The target is a Bro-N domain-containing protein from Rhizobium.

Target sequence: MNTVTCHGHTIRMLNISGTIWIAAPDALRALGVDIARKGASVHLQKLPRTEVRLVTSSQYPDLFAGRRGNPRMNLVTEQGLALLREQSGKFCAG

Starting nanobody, numbered sequentially along the chain: QVQLVESGGGLVQVGGSLRLSCVVSGSIPSVNTMGWYRQAPGKRREMVADILSIGLPFYAGSVKGRFTISRDNAKKTSYLQMNNVKPEDTGVYYCRLKSGTEYWGQGTQVTVSS

In silico complex, binder last:
């Protein structure tokens, strides 16, 4: 698992079978989307299934580092992120 | 027809530096991942670094802090700056482009000597 920081937003990334996947909560926060009330998954419903993937803490424990109450997380591809940007705003606005 | 051409490989001393370049020719979608993979004799090809079209890099743990990947989207080029090289960095380095379809270069040899 890799992380980068962009204007105060931590972006978690994984390489899964040769494809880079981005933690969807991190991507949405970096786009300025409020996910505190309704979570991340409501914002991913329109994405193609090839661009979204649900993973668990047992599959990728480092992604969930020290957290115990949320065993699942959506990931998105860069193409999924591009689609979210069309609807949401700037990614890592400088 | 999409083609990837690596350059910059060669012999480098332990602790030294080397810079690899990969130029992509042909038409590709703007959203893509460029990367560098390597293969030592008798081993599987492994990821070294990837970089998203928006410039976010991803590194294998064994190279993090020593190697830097970058890209120039206008020139359709990726770069791998290899610093503080070790004997285990020896291998054939392959440029990779993924945009749905996966494309590979022919590879360039990097040999780290003591």
């Amino acid at each position: 698992m890799n992380t980068v920081t962009c204007h105060g937003h931590t972006i978690r990334m994984l390489n899964i079978s040769g494809t880079i996947w981005i933690a969807a909560p991190d991507a949405l926060r970096a786009l300025g989307v409020d996910i505190a009330r309704k979570g991340a998954s409501v914002h991913l419903q329109k994405l193609p299934r090839t661009e979204v993937r649900l993973v668990t803490s047992s599959q990728y424990p480092d992604l969930f580092a020290g957290r115990r109450g949320n065993p699942r997380m959506n990931l998105v591809t860069e193409q999924g992120l591009a689609l979210l940007r069309e609807q949401s705003g700037k990614f890592c606005a400088g | 027809q999409v083609q990837l051409v690596e350059s910059g490989g060669g012999l480098v001393q332990v602790g030294g530096s080397l810079r690899l370049s990969c130029v992509v020719s042909g038409s590709i979608p703007s959203v893509n991942t460029m990367g560098w993979y390597r293969q030592a004799p008798g081993k599987r090809r492994e990821m070294v670094a990837d970089i998203l079209s928006i410039g976010l890099p991803f590194y294998a743990g064994s190279v993090k802090g020593r190697f830097t990947i970058s890209r120039d989207n206008a020139k359709k080029t990726s770069y791998l700056q290899m610093n503080n090289v070790k004997p285990e960095d020896t291998g054939v380095y392959y440029c990779r482009l993924k945009s749905g379809t996966e494309y590979w270069g022919q590879g360039t040899q990097v040999t780290v000597s003591s």

All structures and binding outcomes here are computed predictions, and none has been measured.

The starting design is our first reference, and the first swap is V31→H in CDR1, where the valine rests against the target's helical residues E78 and Q79. This variant is predicted to bind more weakly than the reference. It yields no reliable pose, but a reasonable inference is that the ring fits poorly so close to the helix.

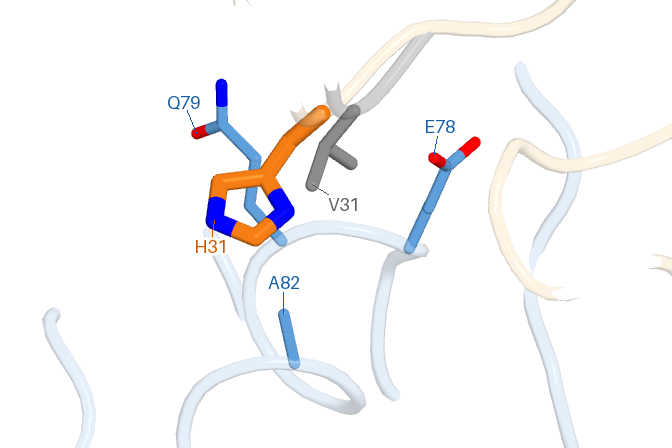
V31→H near target E78, Q79 and A82, with the old side chain gray, the new one orange and target residues blue. Here and below, any dashes link polar atoms that lie close in one sampled model; the text counts only contacts that most of the models share.

Y59→F removes a hydroxyl from a CDR2 residue whose backbone hydrogen-bonds to target N2. Following this swap, the target is predicted to be bound about as well as before. The bond survives, as you would expect when the main chain supplies it. The reference is unchanged.

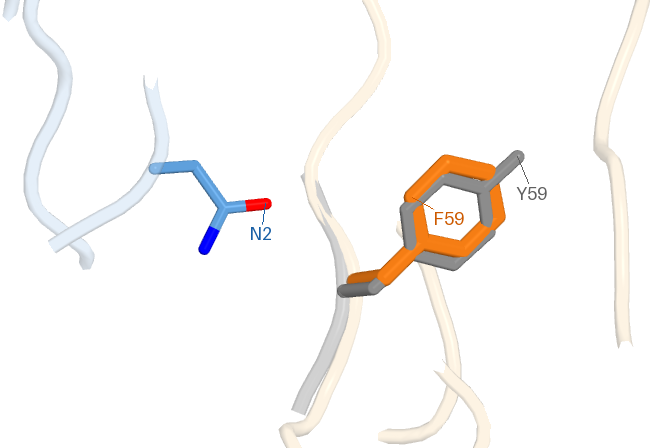
Y59→F beside target N2.

V31→T replaces the valine lying on target E78 and Q79 with a polar residue of similar shape. The predicted verdict is neutral for binding, so valine stays. Threonine touches the same two residues, suggesting that this spot need not be strictly hydrophobic.

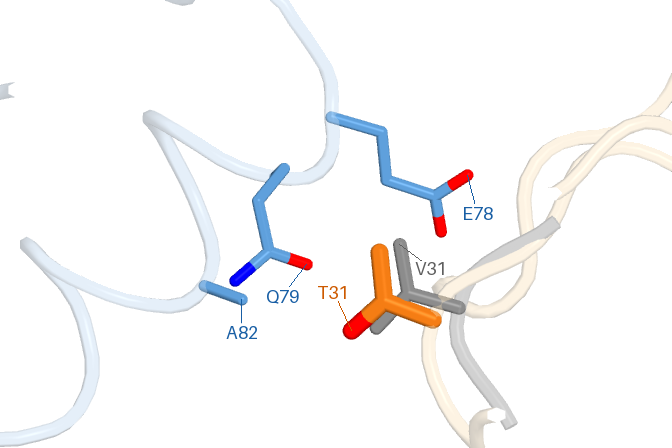
V31→T with target E78, Q79 and A82.

L52→F enlarges a CDR2 side chain that sits against target I20, I22 and E78, bridging strand and helix. The variant is expected to show far weaker binding than the reference. No dependable pose emerges; the space is probably too tight for a rigid aromatic ring.

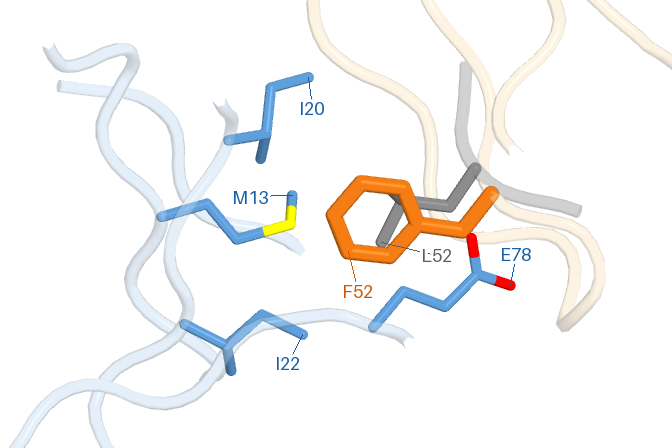
L52→F among target M13, I20, I22 and E78.

L52→F/R96→W pairs that swap with one in CDR3, where the arginine touches target G18 and hydrogen-bonds to its backbone. With both swaps, the target is expected to be bound far worse, and again the pose is uncertain. Since L52→F does comparable damage alone, we learn little about position 96 beyond the fact that tryptophan offers no rescue.

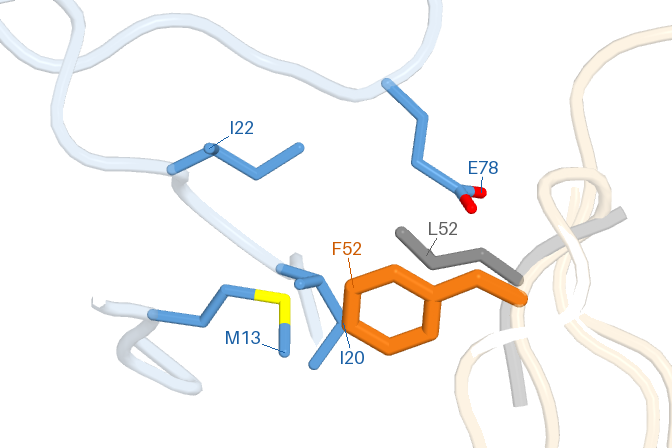
The L52→F swap of this pair, with target M13, I20, I22 and E78.

V31→N/N32→R changes two CDR1 neighbours: the valine against target E78 and Q79, and an asparagine that only grazes E78. The pair is computed to be neutral for binding and is not kept. N31 merely brushes E78, Q79 and A82, while R32 hydrogen-bonds to Q79 and binder T33 gains a bond to E78. The new bonds may offset the lost packing, though the swaps cannot be judged separately.

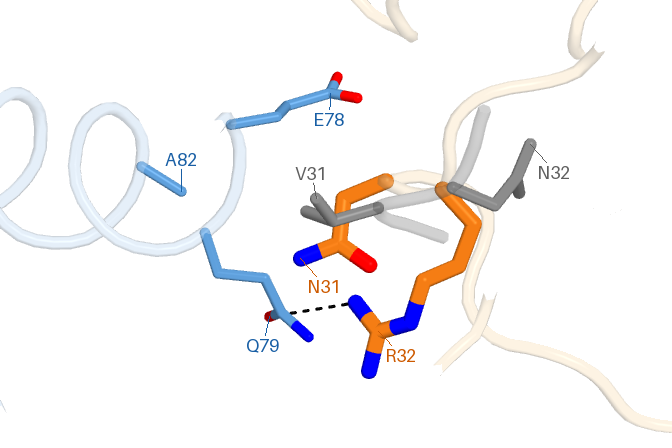
V31→N/N32→R near target E78, Q79 and A82.

L56→F alters the CDR2 leucine that lies on target V4, M13 and F91. This variant is predicted to bind more strongly, and it becomes the reference. Phenylalanine keeps those partners and also reaches I11 and C92, likely covering a broad hydrophobic patch more fully. Notice that the same leucine-to-phenylalanine swap fares very differently at 52 and 56: what matters seems to be the room available.

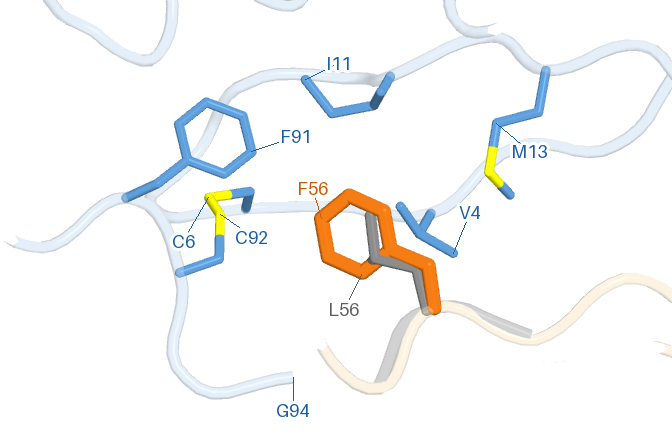
L56→F with target V4, C6, I11, M13, F91, C92 and G94.

S53→T adds a methyl to a CDR2 serine that hydrogen-bonds to target E78 through both backbone and side chain. Following S53→T, the target is predicted to be bound far worse, and serine stays. Threonine still has a hydroxyl, and with no trustworthy pose to inspect, the contacts cannot explain the loss.

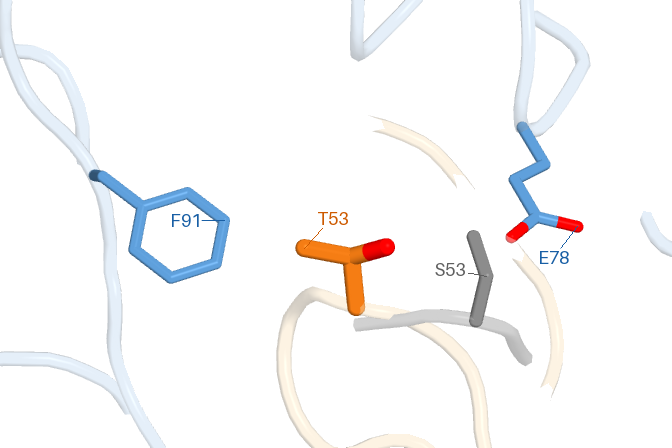
S53→T near target E78 and F91.

F58→Y adds a hydroxyl to the CDR2 ring spread across target N2, M13, L14, N15 and I20. The swap is predicted to stabilize binding and joins F56 in the reference. Tyrosine retains all those contacts and adds a hydrogen bond to the backbone of N15. The gain plausibly comes from finding a polar partner without giving up any packing.

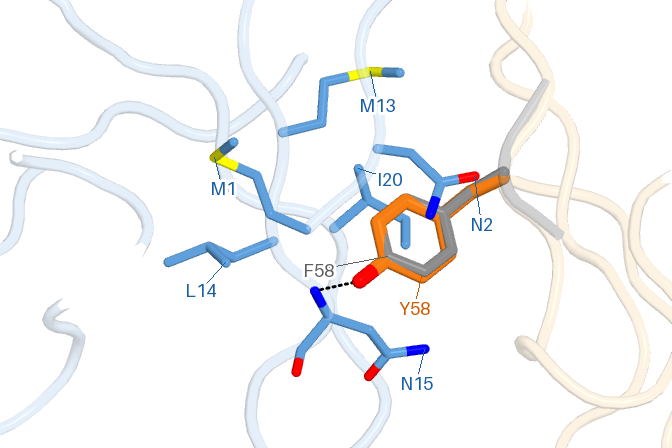
F58→Y with target M1, N2, M13, L14, N15 and I20.

V31→T returns on this updated reference, where valine still meets target E78 and Q79. The variant is expected to bind on par with the reference, so valine is retained. Threonine again makes the same contacts, supporting the idea that these two small, branched residues are interchangeable here.

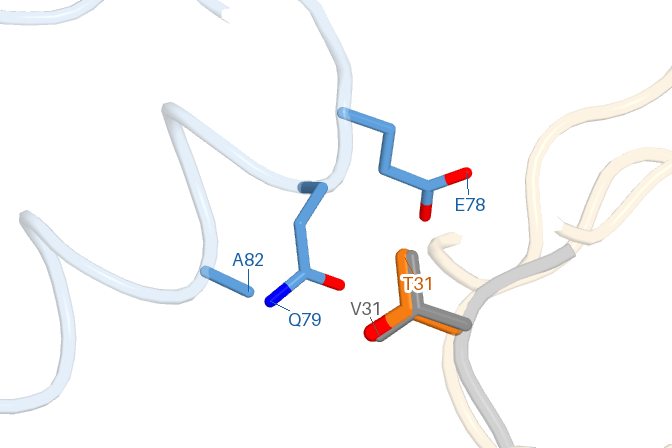
V31→T beside target E78, Q79 and A82.

F56→M puts a flexible chain in place of the ring, which in the current reference contacts target V4, I11, M13 and F91. After this swap, the target is expected to be bound less well, and phenylalanine stays. Methionine reaches the same residues, and binder I54 even picks up F91, so the list of partners does not explain the drop. Perhaps a flat, rigid ring fits more closely and loses less freedom on binding.

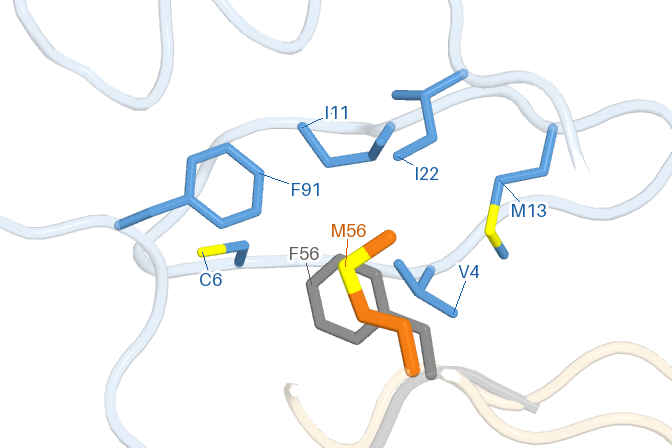
F56→M with target V4, C6, I11, M13, I22 and F91.

I54→F/P57→S changes two CDR2 residues. The isoleucine leans on target E78 and hydrogen-bonds to it through the backbone, while the proline rests on target V4. The predicted verdict is strongly destabilizing. F54 keeps its hold on E78 and extends to L81 and A82, and binder F56 gains target G94, but S57 only skims N2, V4 and M13. Losing proline's packing and rigidity could be costly, or the new ring could sit awkwardly; neither swap can be singled out.

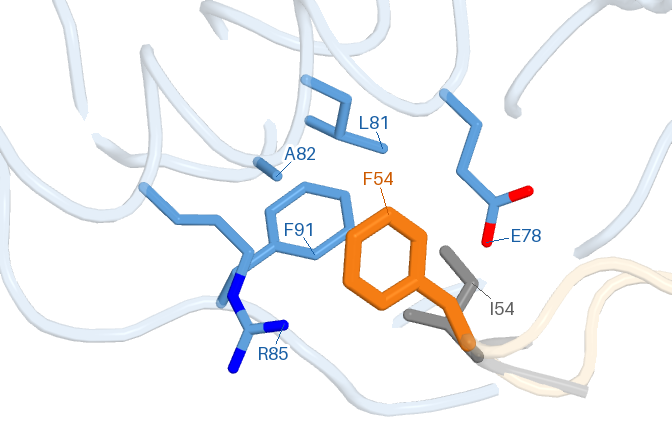
The I54→F swap of this pair, with target E78, L81, A82, R85 and F91.

D50→M/S53→T also lies within CDR2. The aspartate hydrogen-bonds to target N15 and touches I20, and the serine makes its backbone and side-chain bonds to target E78. This variant is predicted to show stronger binding, and both swaps enter the reference. M50 gives up the hydrogen bond but lies against N15 and I20, and T53 preserves serine's bonds. Elsewhere, binder R96 gains packing against target G18, while I54 loses its packing against E78.

Methionine may suit the surface of I20 better than a charged group that is costly to strip of water. However, D50→M is never tried alone, and S53→T by itself was predicted to be very harmful on an earlier reference that lacked Y58. Credit therefore belongs to the pair in this setting.

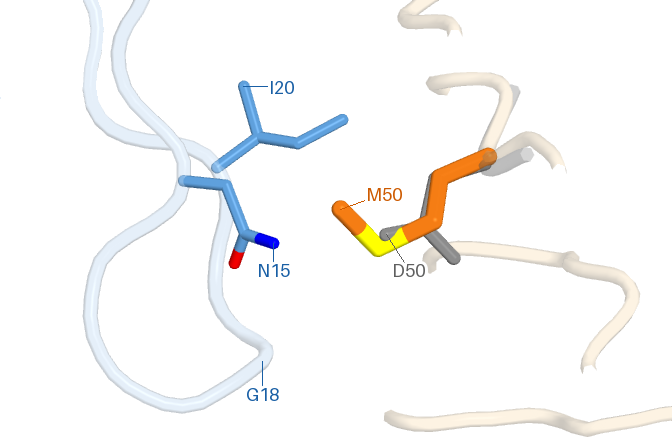
The D50→M swap of this pair, with target N15, G18 and I20.

I54→R/F56→M replaces the isoleucine whose backbone bonds to target E78 and the ring now covering target V4, C6, I11, M13 and F91. Following these swaps, the target is predicted to be bound far worse. R54 keeps the backbone bond but forms no salt bridge with E78, and M56 retains only V4 and M13. The reduced hydrophobic coverage probably contributes, in keeping with the earlier F56→M result, but arginine's share is unresolved.

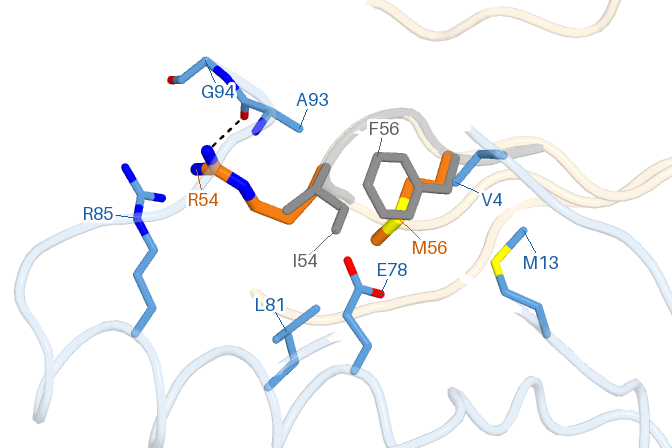
I54→R/F56→M with target V4, M13, E78, L81, R85, A93 and G94.

L52→N puts a polar amide of similar size where leucine meets target I20, I22 and E78. The swap is computed to be strongly destabilizing. Asparagine keeps only E78, and a new contact between binder M50 and target G18 does not compensate. Taken with L52→F, this suggests that the site needs both hydrophobic character and a shape like leucine's.

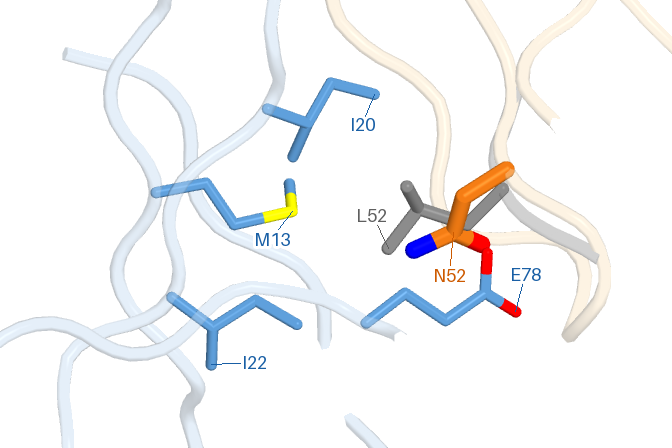
L52→N among target M13, I20, I22 and E78.

Y59→R makes a larger chemical change at the residue whose backbone bonds to target N2. The variant is expected to bind about as well as the reference, and tyrosine stays. The bond persists with arginine, as it did with phenylalanine, so this side chain appears to matter little.

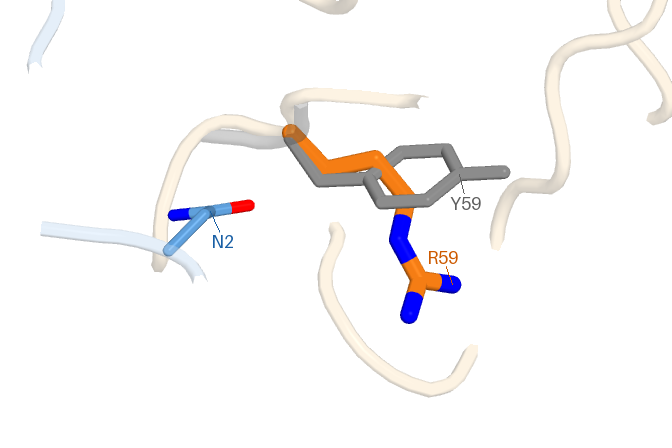
Y59→R beside target N2.

The best design overall carries D50→M/S53→T/L56→F/F58→Y, all in CDR2. It is predicted to bind far better than the starting nanobody, and its interface is modelled with confidence.

Final sequence: QVQLVESGGGLVQVGGSLRLSCVVSGSIPSVNTMGWYRQAPGKRREMVAMILTIGFPYYAGSVKGRFTISRDNAKKTSYLQMNNVKPEDTGVYYCRLKSGTEYWGQGTQVTVSS

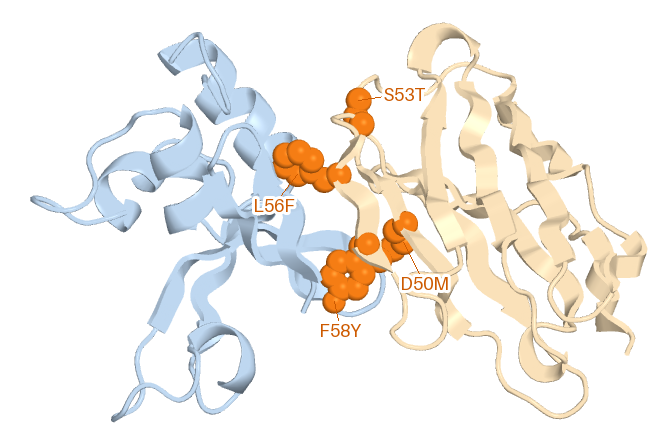
The final complex, with the target pale blue, the binder pale orange and the side chains that differ from the start as orange spheres.

For this target, the predictions favor a CDR2 that covers the hydrophobic strand residues while holding E78 on the helix. Binder position 56 does best with an aromatic ring over target V4, C6, I11, M13 and F91, and position 52 with leucine against I20 and I22. Position 58 favors tyrosine, which in the final model both packs broadly and bonds to the target backbone at M1 and N15. Methionine at 50 and threonine at 53 are supported as a pair, with the hydroxyl at 53 and the backbones of 53 and 54 engaging E78.

Around this core, position 31 accepts valine or threonine, position 59 tolerates varied side chains, probably because its contact is through the backbone, and R96 holds target G18, though it is never varied alone. The predictions argue against histidine at 31, phenylalanine or asparagine at 52, methionine at 56, and threonine at 53 without its accompanying changes. Keeping I54 and P57 is also the safer choice, although they are only ever replaced in paired swaps.